# Designing a minibinder against SsrA-binding protein

The target is bacterial SsrA-binding protein: MTRETTARNRKAWHDYEVLESLEVGIVLAGSEIKSIRDGRVYLTGSYAQFDDEGELWAIQMHVGEYPQARDNHDPHRPRKLLAHRRELLRLRRRVEEKGLTLIPLDVHFSRGRAKILLGLCRGKRQHDRREDMAKRDDERRMQAVMKSRRN

The starting minibinder is: ESPVEKFRRLMREALREFREEQRRGFEDFLRNLLASGLSPEKFRKFVRIHRGWQRKQAKFFREEQRGFRERFLRELA

Here is the predicted structure of the unmutated complex.
Amino acid sequence: MTRETTARNRKAWHDYEVLESLEVGIVLAGSEIKSIRDGRVYLTGSYAQFDDEGELWAIQMHVGEYPQARDNHDPHRPRKLLAHRRELLRLRRRVEEKGLTLIPLDVHFSRGRAKILLGLCRGKRQHDRREDMAKRDDERRMQAVMKSRRN
Amino acid sequence: ESPVEKFRRLMREALREFREEQRRGFEDFLRNLLASGLSPEKFRKFVRIHRGWQRKQAKFFREEQRGFRERFLRELA
Repeated sequence: MTRETTARNRKAWHDYEVLESLEVGIVLAGSEIKSIRDGRVYLTGSYAQFDDEGELWAIQMHVGEYPQARDNHDPHRPRKLLAHRRELLRLRRRVEEKGLTLIPLDVHFSRGRAKILLGLCRGKRQHDRREDMAKRDDERRMQAVMKSRRN
Repeated sequence: ESPVEKFRRLMREALREFREEQRRGFEDFLRNLLASGLSPEKFRKFVRIHRGWQRKQAKFFREEQRGFRERFLRELA
């Protein structure tokens, strides 16, 4: 059975190197699951981070309001992410490593439940984000500075 | 403008842009978080989390700038 993806974080794949991924659950308000099914989800700019108690949260994930719901959710509320304790402990240790962060990569449904594909990512440096072309771009910037030396 | 002066100007401009992005991002974060109607305790918790995130991004930015400076100085020699 193919999983049904309702939102992708396309910008994240350009901004980050994805080192590994993990499917996690997400705690939703009643109206949110319908909004997600309708594709009213925006992941750009979101991240995941642990609190002091060791729980994992999706921050700045946008789930749009559902038009027919009387009691709607707040679109930007922080949302708790669910995974096995072993995986949470492993991820917590990994995000303490230099330059690593957790990024929601997609929202999909698996067996009727909303899931997040969570990426363990390294931020691409400004010149590294365009790996092959950025190498030339970075070199051109350096060469432009060095050409000023010809005075 | 000498190569050193140009390098310093570019580094200063990058820093200014980074700081502005963090300032605007925090303002947007606060606006969205206030709309959530959280208890004062939960509000403070998520502000701490976001500030920690910003410090991590700032550390990454500084490391990137250091690497660029080291490369520039090597090329200058």

Every structure and binding effect described here is a computed prediction, not a measurement.

## The surface around target H76 and D51, and its flanks

The first step changes the binder's N to M at position 32 and I to L at position 49. N32 rests against target H76, and I49 against target Q49 and D51. Does the variant at least match the starting design? No, it is predicted to fall far short. No reliable binding arrangement emerges, so contacts cannot explain the loss.

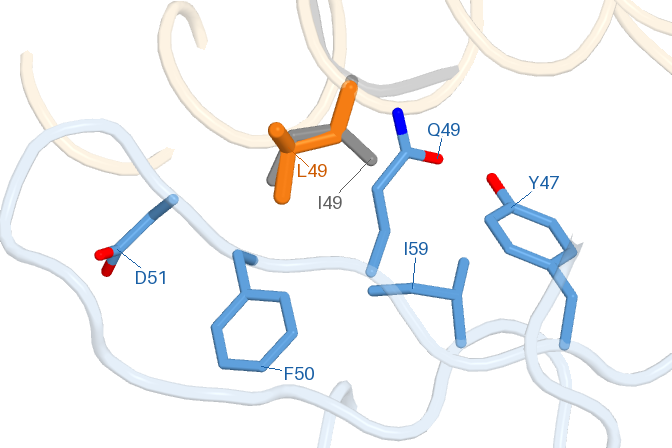
I to L at position 49 near target Y47, Q49 and D51, with the old side chain gray, the new one orange and target residues blue. These views use one predicted model apiece and draw its polar contacts as dashes; the text counts only contacts that most of the models share.

Next come K to Q at position 56 and F to V at position 68. Binder K56 hydrogen-bonds to the backbone of target V95 and L100, while F68 leans on target D138. Is binding better or worse? Better, by prediction, and both changes carry forward. Q56 keeps the bond to target L100 and adds one to T101, while V68 only grazes target Q126. A shorter, neutral side chain may suit this polar spot, though either change could be responsible.

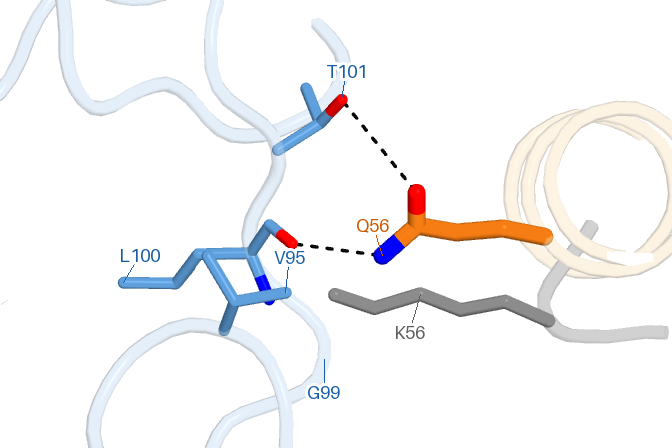
K to Q at position 56, beside target V95, G99, L100 and T101.

Binder L33 sits against target P78, and S36 hydrogen-bonds to target D74. Are L to Y at position 33 and S to F at position 36 likely to hurt? Yes, predicted binding is far worse than for the best design so far. Y33 adds contacts with target I59 and Q60 and hydrogen bonds to the target backbone, while F36 lies against target D74 and H76. Perhaps replacing an aspartate's hydrogen-bond partner with a greasy ring outweighs those gains.

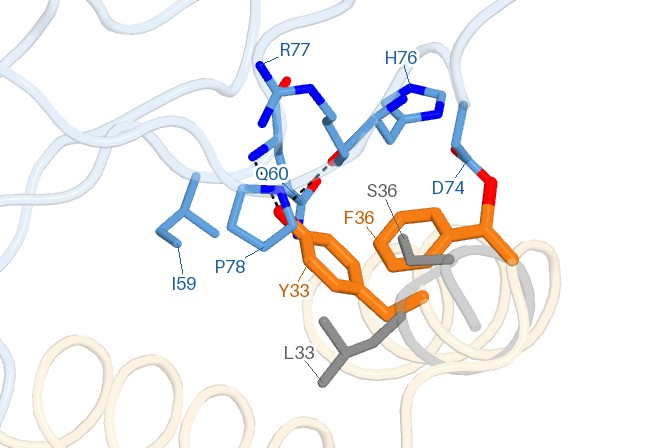
L to Y at position 33 and S to F at position 36, with target Q60, D74, H76 and P78.

## The strands carrying target Y47 and W57

The next step makes F to Y at position 46 and R to E at position 71. Binder F46 nestles against target W57, I59 and P78, and R71 touches target H127. Would binding be weaker or stronger? Weaker, the prediction says. Y46 loses target I59, while E71 forms a salt bridge with target R130. The added hydroxyl may fit poorly in a nonpolar patch.

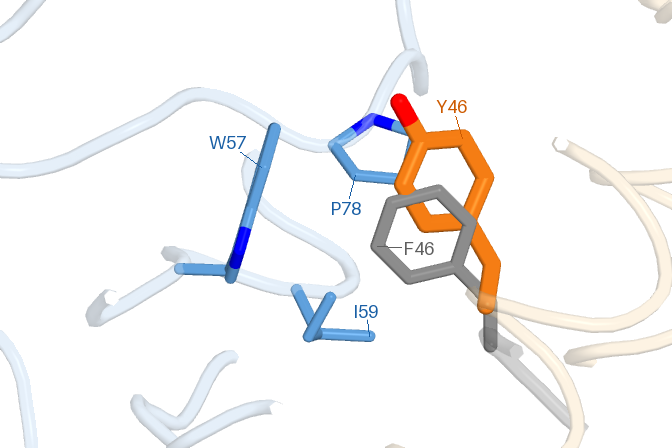
F to Y at position 46, with target W57, I59 and P78.

Binder R48 forms a salt bridge with target D52, and L76 touches target V145. Which way do R to Y at position 48 and L to Q at position 76 move affinity? Neither way: predicted affinity is about the same, and the changes are not kept. Neither new residue holds a steady contact, which suggests the old contacts are not essential.

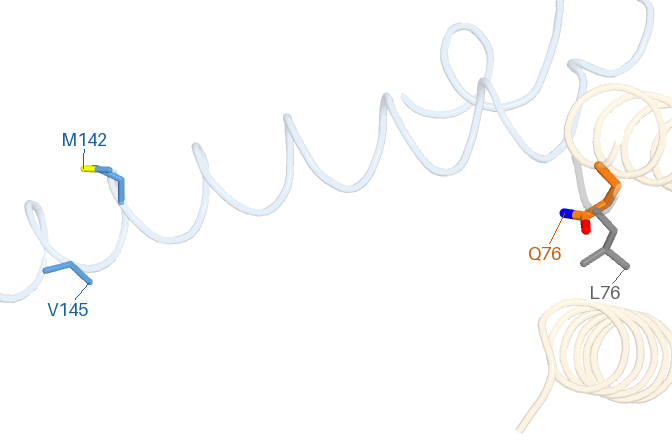
L to Q at position 76, near target M142 and V145.

Binder F7 has no steady partner at this stage, whereas H50 both presses against target Y47 and hydrogen-bonds to it. Are F to I at position 7 and H to N at position 50 neutral? No, they are predicted to be detrimental. I7 finds no partner either, and N50 keeps the hydrogen bond but loses the packing. The histidine ring may therefore matter as well as its polarity.

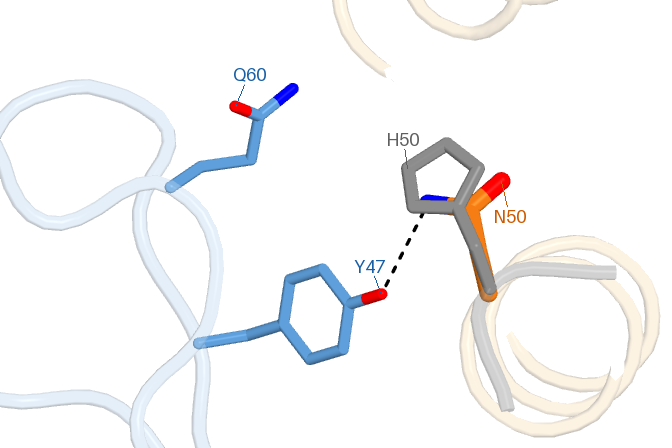
H to N at position 50, with target Y47 and Q60.

Now come F to V at position 46 and W to M at position 53. Binder F46 covers target W57, I59 and P78, and W53 meets target Y47 and I103. Can the variant match the best design so far? No, its predicted binding falls far short, with no dependable placement on the target. Removing both rings plausibly strips away too much packing surface.

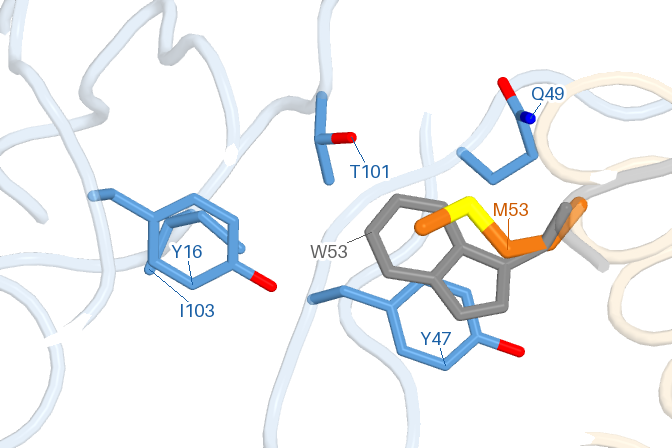
W to M at position 53, near target Y47, Q49 and I103.

Binder R48 pairs with target D52, while L73 just brushes target V145. Do R to A at position 48 and L to F at position 73 leave binding better or worse? Worse, as modelled. Neither replacement holds on to the target. The same salt bridge disappeared earlier at no clear cost, so its loss alone does not explain this result.

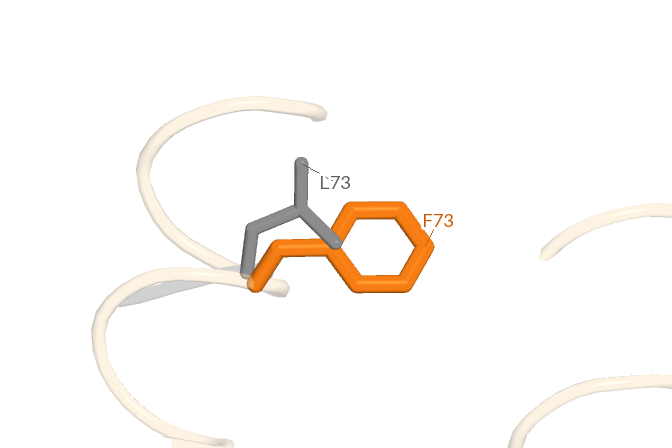
L to F at position 73, with the old binder laid onto the new pose and no target residue close enough to draw.

## The loop from target D74 to P78

This step makes S to K at position 36 and H to L at position 50. Binder S36 hydrogen-bonds to target D74, and H50 to target Y47. Is the pair likely to hurt? Yes, the predicted loss is large, and no trustworthy complex forms. Leucine cannot make histidine's hydrogen bond, which is one possible cause, but the lysine may contribute too.

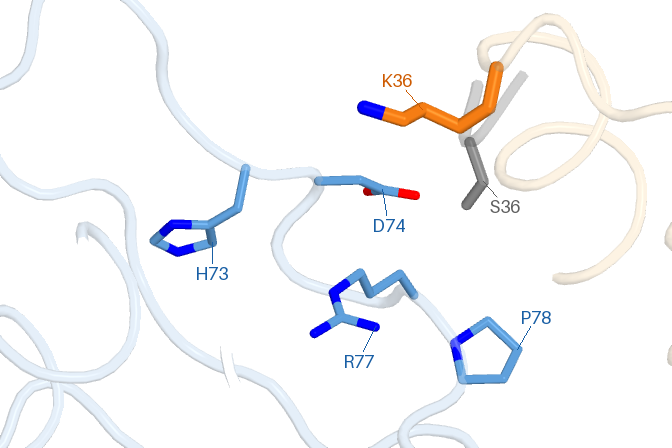
S to K at position 36, near target H73, D74, R77 and P78.

Another pairing is S to Q at position 36 and W to H at position 53. Binder S36 bonds to target D74, and W53 lies against target Y47 and I103. Would this variant bind more weakly or more strongly? More strongly, by prediction, and it becomes the best design so far. Q36 stretches along target D74 and R77, while H53 retains target Y47. Glutamine may offer useful reach while staying polar, and a smaller ring appears sufficient at position 53, but their effects cannot be separated.

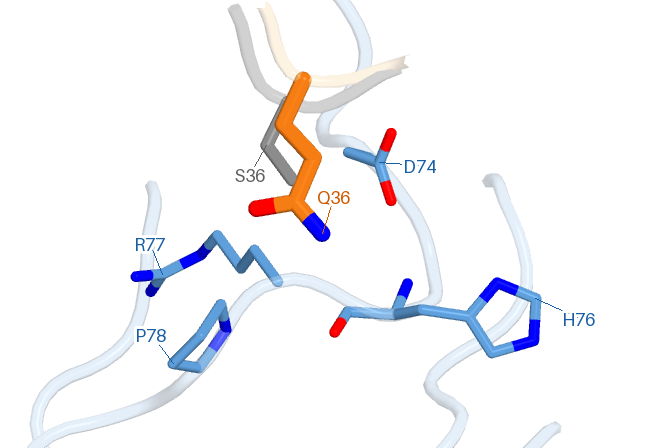
S to Q at position 36, with target D74, H76, R77 and P78.

Binder F46 still sits on target W57, I59 and P78, while F61 has no lasting contact. Where do F to T at position 46 and F to E at position 61 send affinity? Sharply downward, in the prediction. The binder finds no convincing placement, probably because small, polar threonine cannot cover the patch that phenylalanine does.

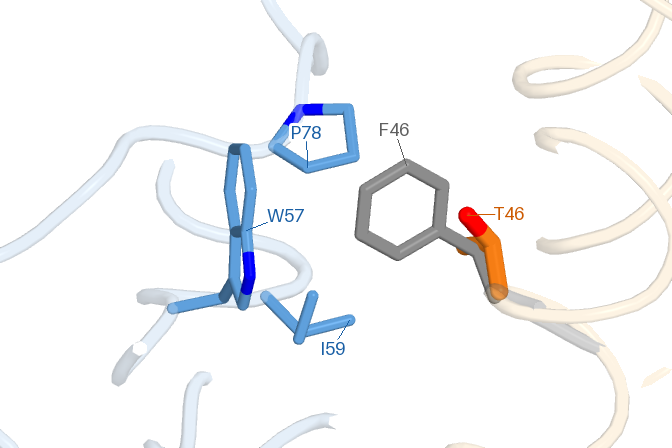
F to T at position 46 near target W57, I59 and P78, with the variant laid onto the earlier design's pose.

On the binder's first helix, N32 touches target H76 and A35 skims target D74. Are N to Y at position 32 and A to H at position 35 neutral? No, predicted binding is far worse. The new residues keep the same partners, although the binder shifts and its E64 loses target R125. These contacts do little to explain so large a drop.

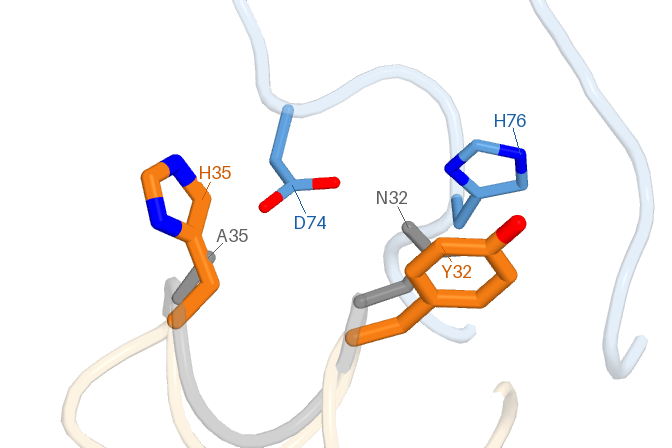
N to Y at position 32 and A to H at position 35, beside target D74 and H76.

## Along the binder's second helix

Binder I49 now contacts target Y47, Q49 and D51, and F61 remains unengaged. Does a variant with I to F at position 49 and F to E at position 61 hold its own against the best design so far? No, it is predicted to fall short. F49 spreads across target Q49, F50, D51, W57 and I59, and E61 makes a salt bridge with target R130. Broader contact need not mean a better fit, and the cause here is unclear.

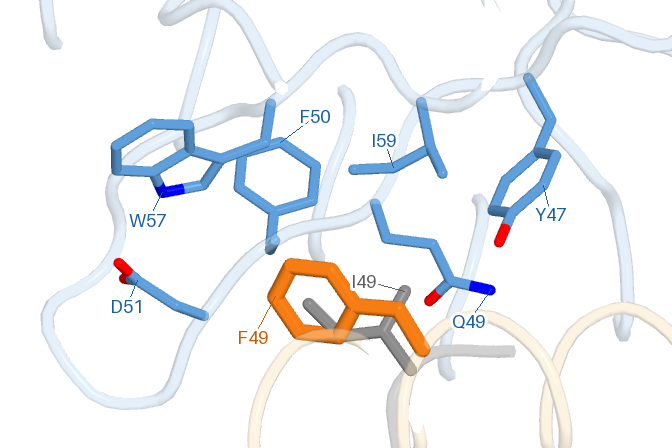
I to F at position 49, among target Y47, Q49, D51, W57 and I59.

Next are I to V at position 49 and E to A at position 64. Binder I49 meets target Y47, Q49 and D51, and E64 lies against target R125 and Q126. Does binding get better or worse? Much worse, as computed, with no reliable complex to inspect. Shortening both side chains may remove support at separate points along the helix.

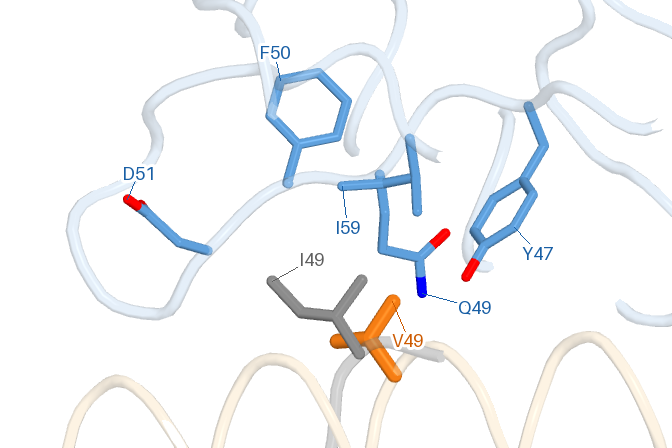
I to V at position 49, near target Y47, Q49 and D51.

Binder E1 has no stable partner, while I49 rests on target Y47, Q49 and D51. Would E to M at position 1 and I to L at position 49 hurt? No, predicted binding stays about the same, and the best design so far stands. M1 remains free, and L49 trades target Y47 for W57. Leucine looks tolerable, which casts suspicion on the change at position 32 in the first step, though the surrounding sequence differed then.

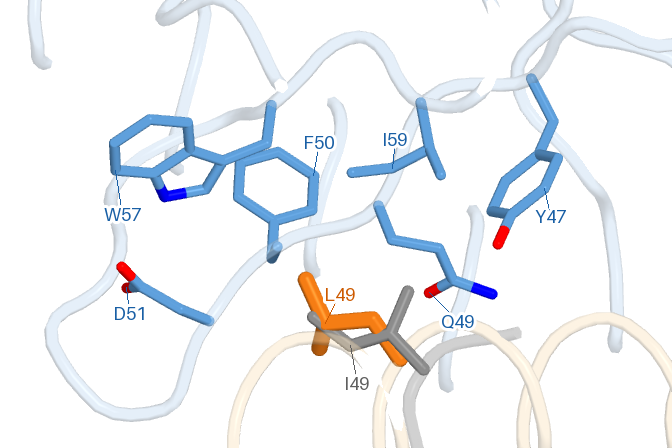
I to L at position 49, with target Y47, Q49, D51 and W57.

Binder H53 leans on target Y47, and E75 hardly reaches target M146. Would H to F at position 53 and E to M at position 75 weaken or strengthen binding? The prediction is weaker binding. F53 touches target Y47 and T101, M75 meets target K135, and binder F60 loses target Y16. The polar surroundings may prefer a ring containing nitrogen, as histidine and tryptophan offer, but this pair does not isolate that effect.

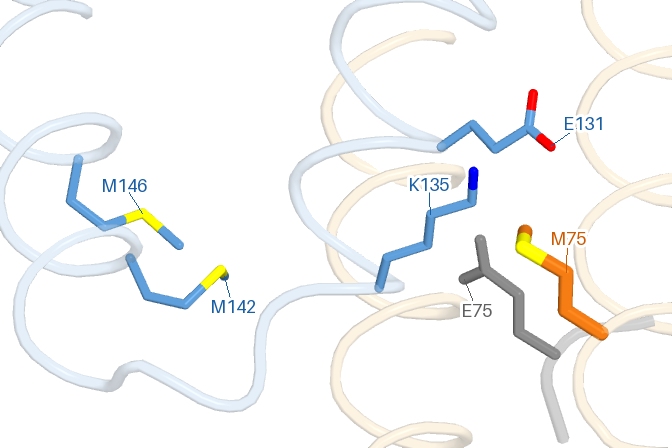
E to M at position 75, with target E131, K135, M142 and M146.

Binder K45 forms a salt bridge with target D51, and V68 has no steady contact. In which direction do K to R at position 45 and V to L at position 68 shift affinity? Downward, as modelled. R45 keeps target D51 and adds a bridge to target E53, while L68 stays unengaged. The contacts offer no clear reason for the loss.

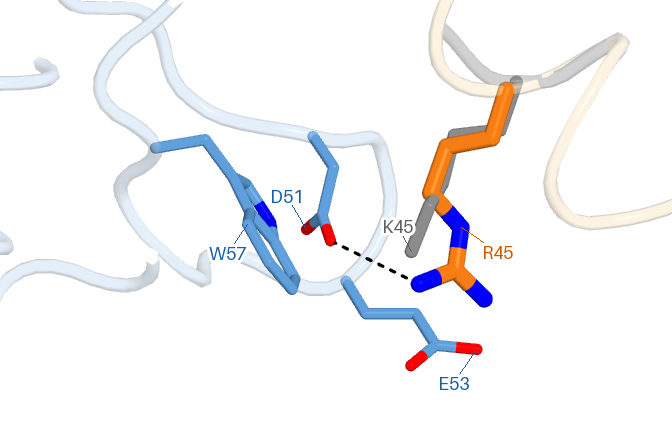
K to R at position 45 near target D51, E53 and W57, with the old binder laid onto the new pose.

This step combines I to L at position 49 with F to I at position 60. Binder I49 touches target Y47, Q49 and D51, and F60 spans target Y16, T101, R122 and G123. Is the combination neutral? No, it is predicted to be beneficial, and both changes are kept. L49 again reaches target W57, while I60 retains only target T101. As the binder shifts, its R8 gains a salt bridge with target E139 and its N32 a hydrogen bond to target Q60. Since L49 was roughly neutral alongside M1, the smaller residue at position 60 probably helps, perhaps by letting the helices settle differently.

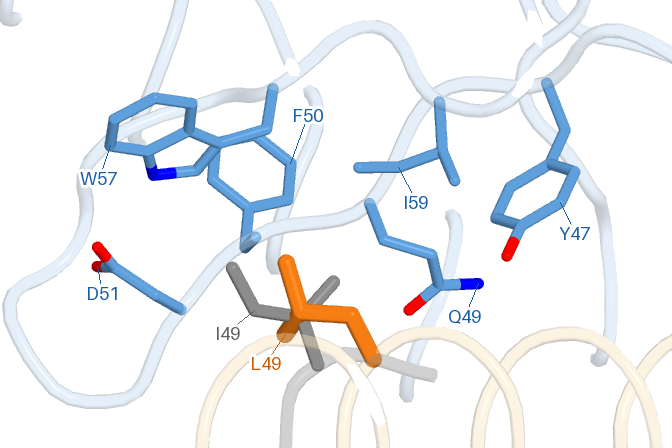
I to L at position 49, beside target Y47, Q49, D51 and W57.

Binder R66 only grazes target H127, and V68 has no regular partner. Do R to N at position 66 and V to Q at position 68 at least match the best design so far? Yes, predicted binding is about equal, though the changes are not adopted. N66 holds no steady contact and Q68 meets target R129. Contacts lost elsewhere, with target D138, M142 and M146, may offset that gain.

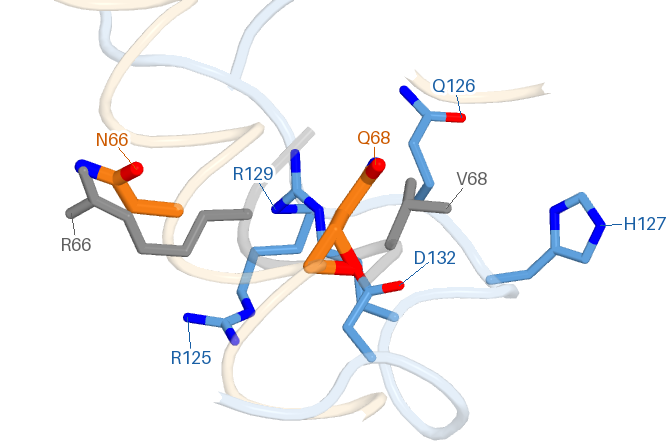
V to Q at position 68 and R to N at position 66, near target R125, H127 and R129.

## The whole interface

The best design overall is: ESPVEKFRRLMREALREFREEQRRGFEDFLRNLLAQGLSPEKFRKFVRLHRGHQRQQAKIFREEQRGVRERFLRELA

It carries Q36, L49, H53, Q56, I60 and V68 as its changes. It is predicted to bind far better than the starting design, with a confidently modelled interface.

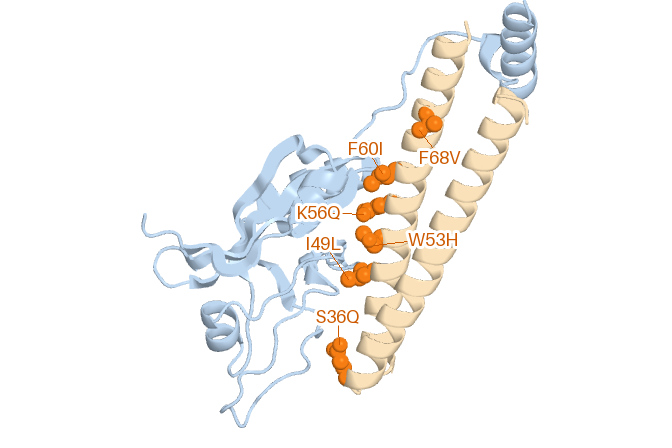
The final complex, with the target pale blue, the binder pale orange and side chains that differ from the start as orange spheres.

The predictions favor a nonpolar anchor with polar residues around it. The anchor is binder F46, against target W57, I59 and P78: every variant with tyrosine, valine or threonine there loses ground. Histidines at positions 50 and 53 suit target Y47, and leucine or isoleucine suits position 49, where variants with valine or phenylalanine fare worse.

Around that core, the favored binder has N32 and Q36 along the target's D74 to P78 loop, K45 opposite target D51, and Q56 and a compact I60 beside target T101. Its nonpolar V4, F7, F72, L73 and L76 meet the target helix around M142 and M146, although L76 appears replaceable.

Because the changes come in pairs, these preferences remain inferences. With that caveat, the predictions favor keeping the rings at positions 46 and 50, avoiding new aromatic residues at positions 32 to 36, and not counting on an extra salt bridge or broader contact to improve binding.